The starting design is a nanobody, a single antibody domain, set against a Knr4/Smi1-like domain-containing protein from Actinomycetes. Every structure and outcome here is computed, and none comes from a binding experiment.

Target sequence: MDPMDTERADPADLDTLRAAFPPELRRPPLGWEAVHAFESEQGVVLPEPYRTMVAEICDGSGEGPADVDGLIPLERLPADWGPDTGQRAPAKPFPLTEAWVWEDDPRPYEELEPLIDEVGNDGSIVLGTDGCGLYWHLVVTGAQRGRIWAVSDVGAAPAEEEPGFADWVAHWAKSR

Starting binder, numbered sequentially along the chain: EVQLVESGGGLVQAGGSLRLSCVASGISAAFLGAAWYRQPPGNERDWVATIGRRKIDYADSVKGRFTVSRDNAKNTLYLQMNSLEPEDTATYYCWDALARIWGQGTLVTVSS

Folding the sequences together gives this model.
């Protein structure tokens, strides 16, 4: 089902996000005009509560669940994102519904490479990195919309115990 | 329950070698992002090495002596330690970035 057509951020989720990112950790929010411009340019609607967080609370943070430098701003990629990682396509459906460790896949690499590129580039935005070639994605398009996924050079898997953005942030904030 | 269990530590003479293992259980895709750390007695935990397939990085103090590898079929991360020095004495821990958990550690003691 597509709850996105009428989706609004749950006020409890927004309270969780405000508590997780006290003002000293918040990078300036983008505002709704810039969020709408991004969405129009990319052909997507960002999932809640991430959408409202970026518009009203903070666009990136100094600390956060993406370990190295916190959450990155919406319009940026991690510093170690390669210049030839392919073209970002947030509007194309994210291609996975379950974990895939392509290092264990017996198919020839030339058969896998385009699928691996799609996992990295299609249907998501990048929230940050743990600094070892592992990146945290928020899925924005497709069946996994709203889910948090880890993507690396080895494979991809959903964040199993923290399926949505607010839960993922809350788990990090509680374990600090 | 997700667990990481390190093994392979022990007492070794300076110049010797050890291979540490970290076995993951209860996790569907172990070691998508992974690292080894060590904690010398009475000190903070220090980073040793990070492994992704295209990017393997080592602390300067262990470069050329230590090698990280993984065996995905066995859900196991390895640390091969050669030319050990007394300064390498520490409890060694593995870290899985997806699950955000540490192992229990394995003690390595390097004697002069």

The binder's Leu32, in CDR1, lies against target Val154, Gly155 and Ala156 and makes a backbone hydrogen bond to Ser152. In CDR2, Thr50 rests on target Cys132 and Arg54 forms a salt bridge with Asp153. Framework residues Arg70 and Asn72 engage target Glu103, while in CDR3 Leu98 meets target Trp136 and Arg100 hydrogen-bonds to the backbone of Pro65. Each round tests replacements on the incumbent, the best design so far.

## Round 1

Would G33R be a step backward for this binder?

Prediction: Yes, binding worsens sharply. Gly33, in CDR1, only grazes target Cys132 and Leu134. With arginine there, the binder cannot be placed reliably, which suggests there is no room for a long, charged side chain.

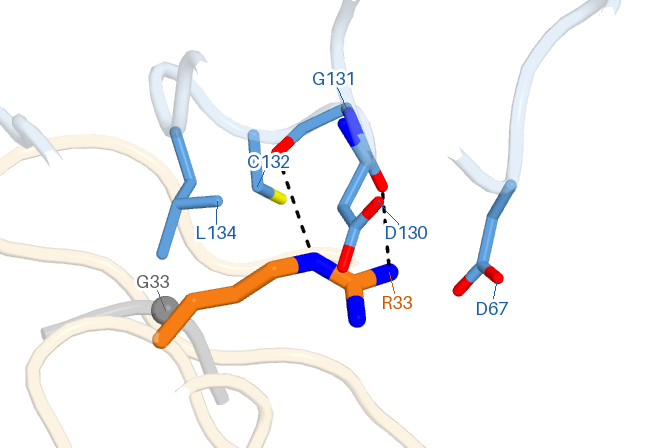
G33R near target Asp130, Cys132 and Leu134, with the old side chain gray, the new one orange and the target's residues blue. Here and below, any dashes link polar atoms that lie close in one sampled model; the text follows the consensus of the predictions, so the two can differ.

## Round 2

Is binding preserved, improved, or reduced following L32N?

Prediction: Greatly reduced, with no dependable pose. Leu32 covers the target's Val154 to Ala156 stretch, a nonpolar patch that the shorter, polar asparagine probably suits poorly.

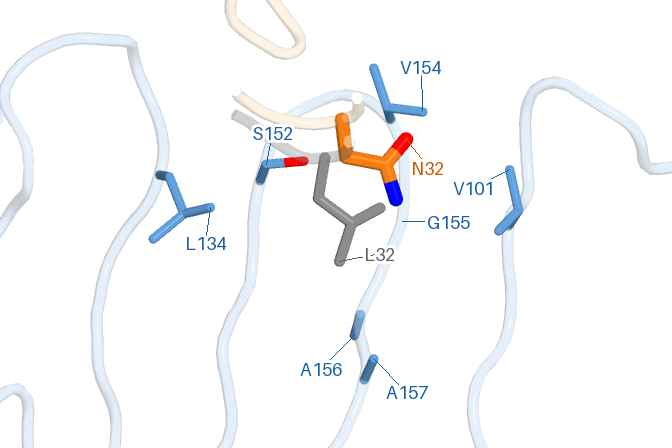
L32N, laid onto the earlier design's pose, near target Ser152, Val154 and Ala156.

## Round 3

Would L32M strengthen how the binder grips the target?

Prediction: No, it weakens the grip severely. Methionine is hydrophobic too, yet the pose becomes uncertain. The same patch may need leucine's branched shape as well as its nonpolar character.

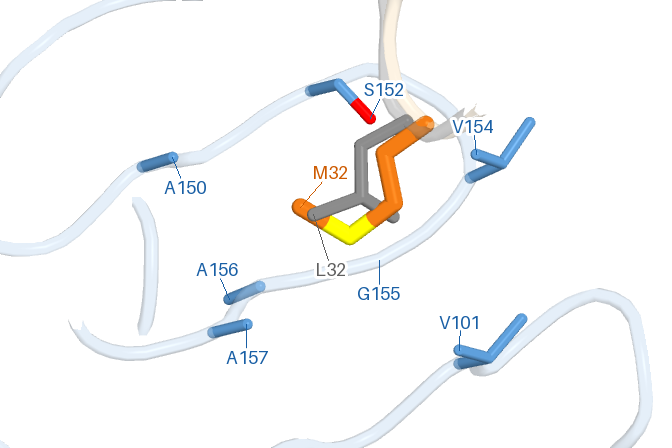
L32M near target Ala150, Val154 and Ala156.

## Round 4

Could A97G cost the binder some of its grip?

Prediction: No, the grip tightens, and this variant becomes the incumbent. Alanine and glycine at this CDR3 position both just brush target Asp130, Leu134 and Trp136. The changes lie elsewhere: binder Arg53 gains contact with Tyr109 and a backbone hydrogen bond to Asp153, and Leu98 reaches Glu160, though Arg54 loses its salt bridge. Removing the methyl group may let the binder settle differently.

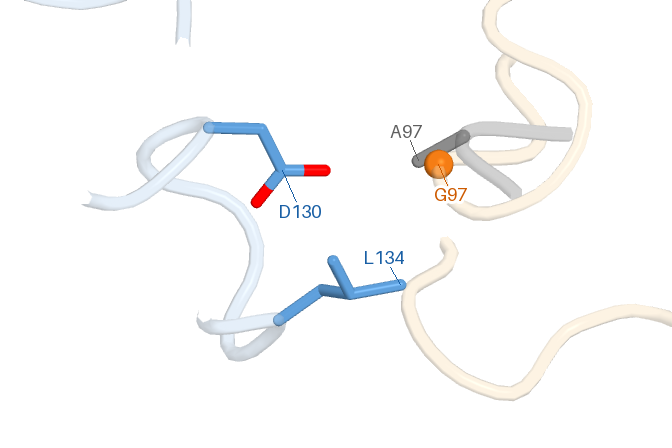
A97G near target Asp130 and Leu134.

## Round 5

Would R53N/R100Q set this binder back?

Prediction: Yes, binding worsens greatly and the pose is left in doubt. Arg53 lies on target Tyr109, Asp153 and Val154, while Arg100 bonds to Pro65 and rests on Trp136 and Trp168. Both replacements give up length and positive charge against an acidic target, and either could be responsible.

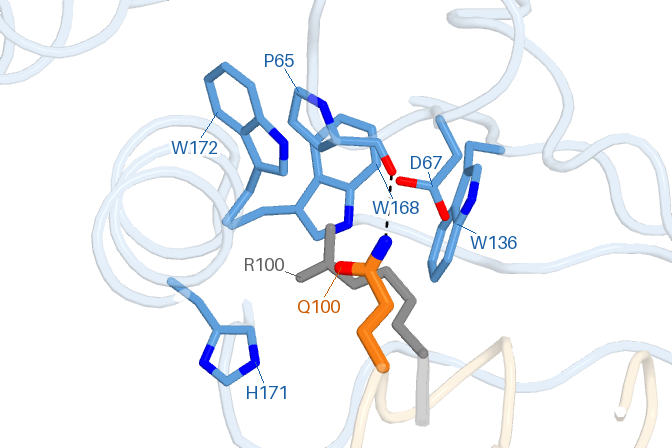
R100Q near target Pro65, Asp67, Trp136 and Trp168.

## Round 6

Is binding preserved, improved, or reduced following L98I?

Prediction: Much reduced, with no trustworthy placement. Leu98 sits against target Trp136, Ala157 and Glu160. Isoleucine is the same size but branches next to the backbone, which may be awkward here.

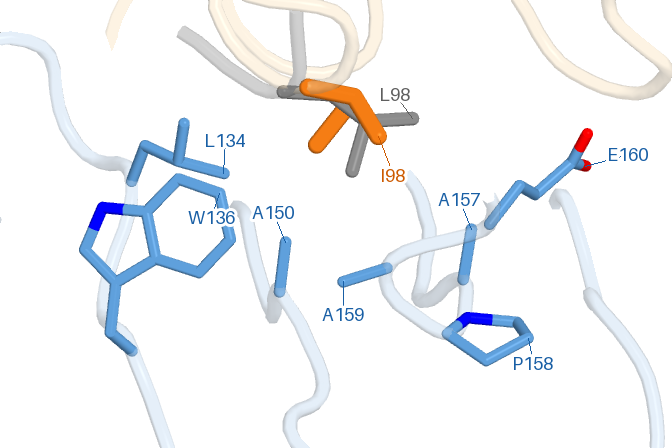
L98I near target Trp136, Ala157 and Glu160.

## Round 7

Would A99R strengthen the binder's hold?

Prediction: No, it weakens the hold drastically, and the pose is uncertain. Ala99, in CDR3, has no lasting contact with the target, so lost contacts do not explain this.

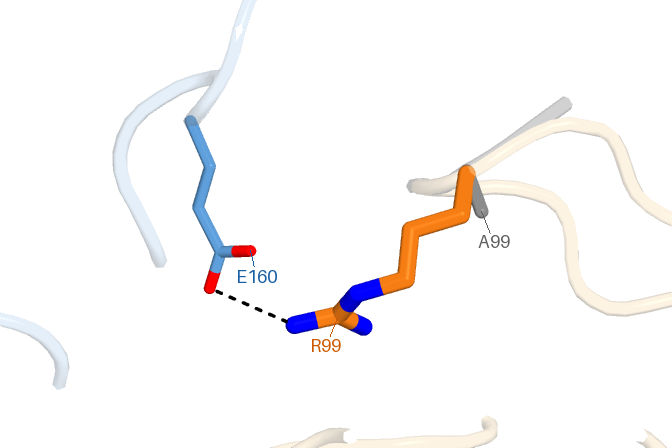
A99R near target Glu160.

## Round 8

Could D57K cost the binder some of its grip?

Prediction: No, the grip stays about as before, and the incumbent stands. Asp57, in CDR2, makes no consistent contact, and lysine only skims target Asp80, probably too peripheral for the charge reversal to matter. Binder Arg53 and Leu98 stop packing against Asp153 and Trp136, respectively, at no evident cost.

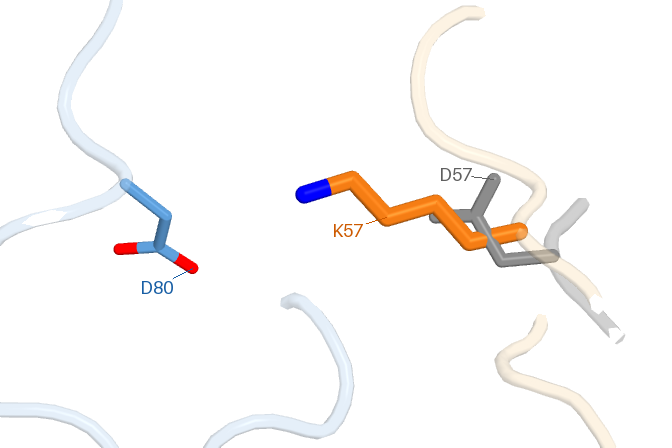
D57K near target Asp80.

## Round 9

Would G33L/R54V be a step backward?

Prediction: Yes, a long one, leaving no reliable pose. Leucine adds bulk where Gly33 skirts target Cys132, Leu134 and Ser152, and valine removes the long side chain that Arg54 lays on Tyr109. Crowding would fit round 1, but the two effects cannot be separated.

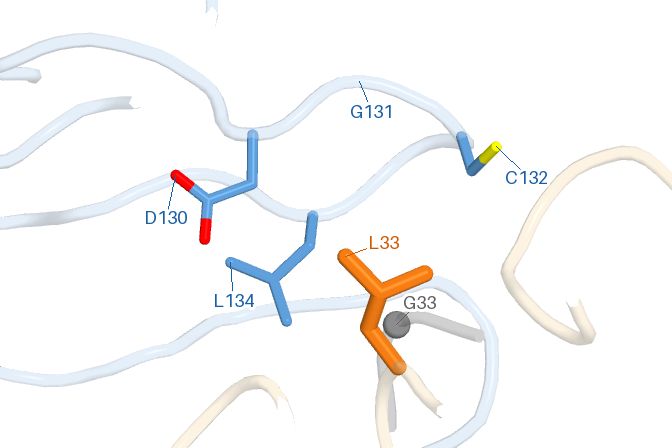
G33L near target Asp130, Cys132 and Leu134.

## Round 10

Is binding preserved, improved, or reduced following S28A/L98E?

Prediction: Heavily reduced, and the binder's position is unclear. Ser28, in CDR1, hydrogen-bonds to target Glu160, and alanine lacks its hydroxyl. Glutamate at 98 would put a negative charge beside that same acid. Either change could do the damage.

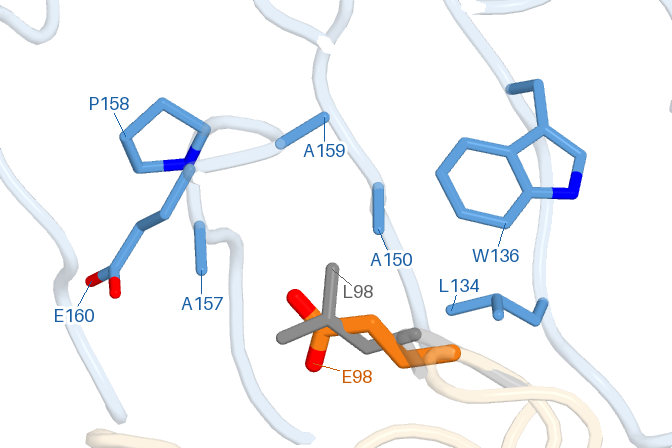
L98E near target Trp136, Ala157 and Glu160.

## Round 11

Would T50S/G97Q strengthen how the binder grips the target?

Prediction: No, it weakens the grip greatly, and no convincing pose emerges. Serine trims a methyl group from Thr50, which rests on target Cys132. Glutamine adds bulk near target Asp130 and Leu134, where glycine outdid even alanine. Both are plausible causes.

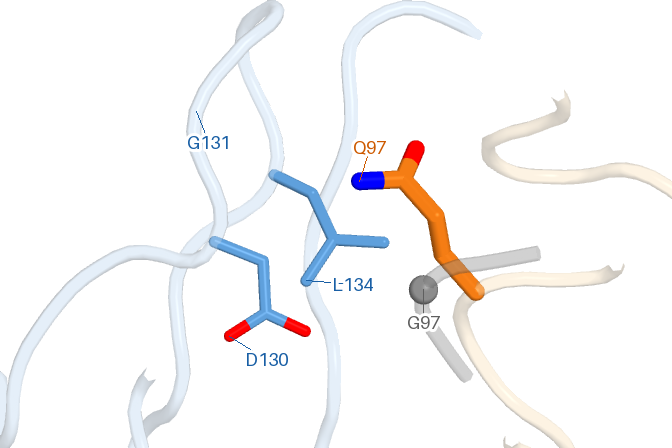
G97Q near target Asp130, Gly131 and Leu134.

## Round 12

Could L32Y cost the binder some of its grip?

Prediction: Yes, the grip loosens severely and the pose becomes unreliable. In the incumbent, Leu32 spans target Val154 through Ala157. A rigid ring is probably too large to fit so close to this strand.

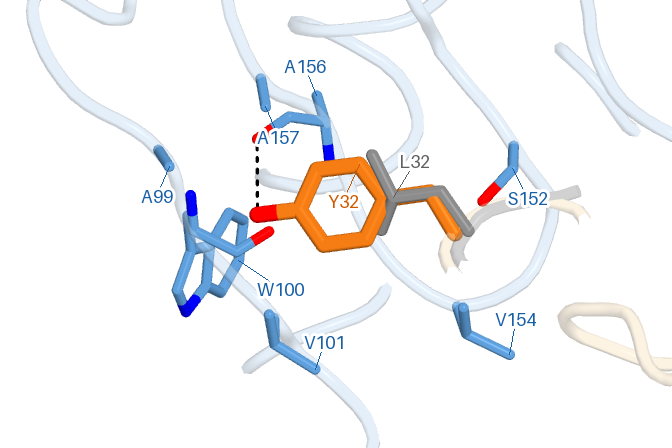
L32Y near target Val101, Val154, Ala156 and Ala157.

## Round 13

Would L32F be a step backward for this binder?

Prediction: Yes, binding worsens greatly, again without a settled pose. Phenylalanine lacks tyrosine's hydroxyl and fares no better. Together with asparagine and methionine, this suggests that the target's strand selects closely for leucine's shape.

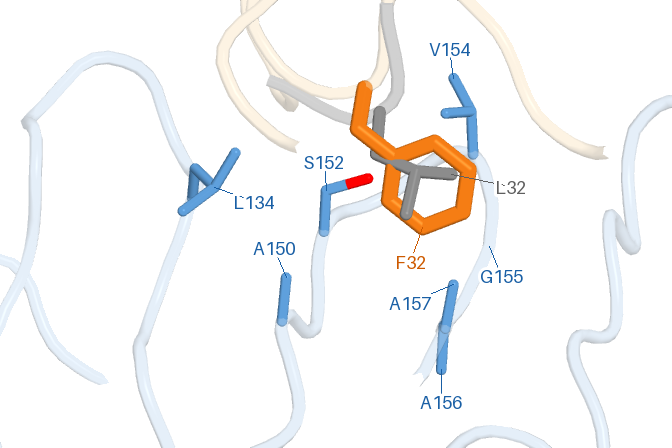
L32F near target Leu134, Val154, Ala156 and Ala157.

## Round 14

Is binding preserved, improved, or reduced following R53F/G97S?

Prediction: Sharply reduced, and the binder cannot be placed with confidence. Phenylalanine substitutes a neutral ring for the arginine lying on target Tyr109, Asp153 and Val154, while serine restores a side chain near Asp130 and Leu134. This pair alone cannot show which is at fault.

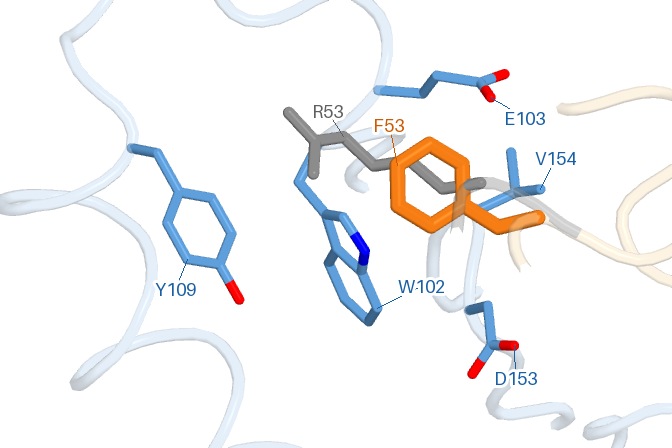
R53F near target Trp102, Tyr109, Asp153 and Val154.

## Round 15

Would D57K/L98Y strengthen the binder's hold?

Prediction: Yes, it strengthens binding, and both replacements enter the incumbent. Tyr98 keeps leucine's contacts with target Ala157 and Glu160, trades Trp136 for Ala150, and hydrogen-bonds to the backbone of Pro158. Binder Leu32 also shifts from Val154 toward Ala150. Lys57 makes no lasting contact and was neutral alone, so the gain probably comes from tyrosine, whose ring can pack while its hydroxyl bonds.

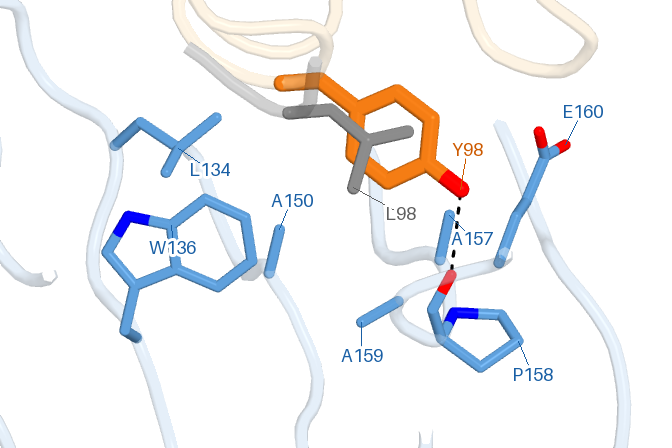
L98Y near target Ala150, Ala157, Pro158 and Glu160.

## Round 16

Could A99R cost the new incumbent some of its grip?

Prediction: Yes, the grip loosens greatly, as in round 7. Where alanine made no steady contact, arginine merely grazes target Glu160. Meanwhile binder Leu32 loses Ala150, and Ala35 and Tyr37 lose Cys132. The large side chain seems to unseat the binder for little in return.

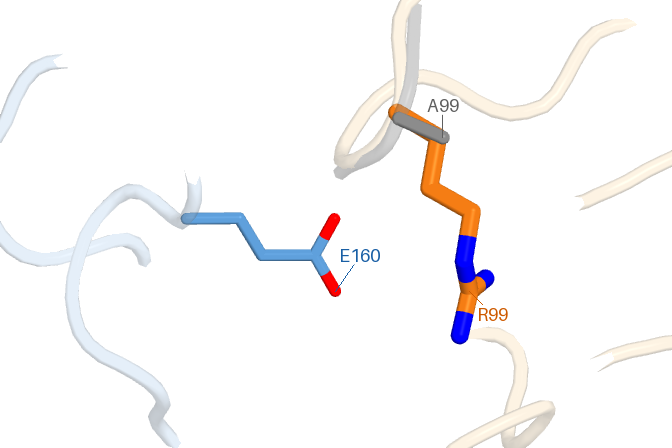
A99R near target Glu160.

## Round 17

Would R53F be a step backward?

Prediction: No, a step forward, and it joins the incumbent. Phe53 retains arginine's contact with target Tyr109 and its backbone hydrogen bond to Asp153, and now also packs against Trp102, Glu103, Ile116 and Asp153. A ring appears to suit this largely hydrophobic hollow between helices. Binder Arg54 exchanges a hydrogen bond to Tyr109 for salt bridges with Asp117 and Asp153. This casts suspicion on G97S in round 14, although the incumbent has also changed since.

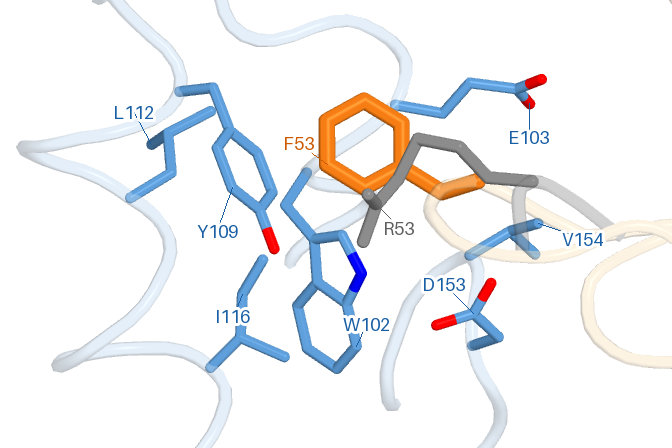
R53F near target Trp102, Glu103, Tyr109, Ile116 and Asp153.

## Round 18

Is binding preserved, improved, or reduced following F53G/A99R?

Prediction: Greatly reduced. Glycine vacates the hollow and only brushes target Asp153 and Val154, while Arg99 again grazes Glu160. The Ala150 and Cys132 contacts vanish as in round 16, despite new ones from binder Ala30 to Val101 and Asn72 to Glu103. Because A99R is harmful alone, glycine's share is unknown.

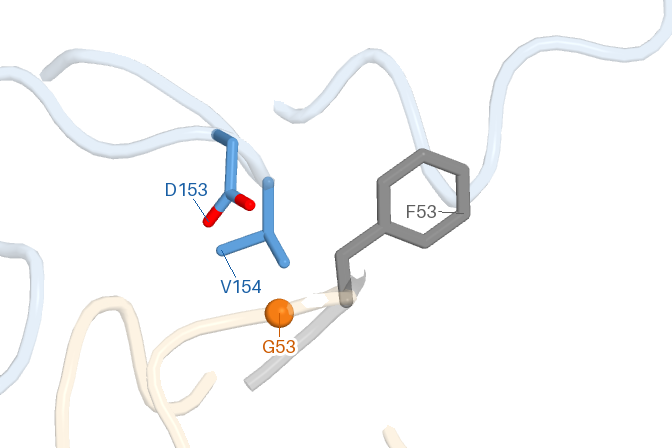
F53G near target Asp153 and Val154, with the old binder laid onto the new pose.

## What the predictions favor

The best design is the incumbent from round 17, carrying R53F/D57K/A97G/L98Y. It is predicted to bind far better than the start, with a confidently modelled interface.

Final binder: EVQLVESGGGLVQAGGSLRLSCVASGISAAFLGAAWYRQPPGNERDWVATIGFRKIKYADSVKGRFTVSRDNAKNTLYLQMNSLEPEDTATYYCWDGYARIWGQGTLVTVSS

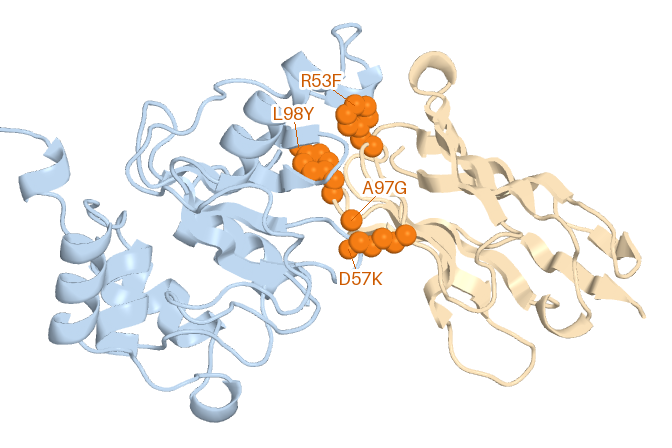
The final complex, with the target pale blue, the binder pale orange and the side chains that differ from the start as orange spheres.

The predictions favor closely fitted hydrophobic side chains on the binder: leucine at 32 against the target's Gly155 to Ala157 strand, tyrosine at 98 packing on Ala150 and Ala157 while bonding to Pro158, and phenylalanine at 53 among Trp102, Tyr109 and Ile116. Binder Ala35, Tyr37, Thr50 and Trp95 gather around target Cys132, and the backbone of binder residues 53 to 55 bonds to Asp153.

Around these, binder Arg54 pairs with target Asp117 and Asp153, Arg70 with Glu103, and Arg100 with Asp67, though none is tested alone. Positive charge is not a general remedy for this acidic target, since lysine at 57 changes little and arginine at 33 or 99 is strongly disfavored. The predictions favor keeping glycine at 33 and 97 and alanine at 99, and avoiding isoleucine at 98 and any of the tested substitutes for Leu32.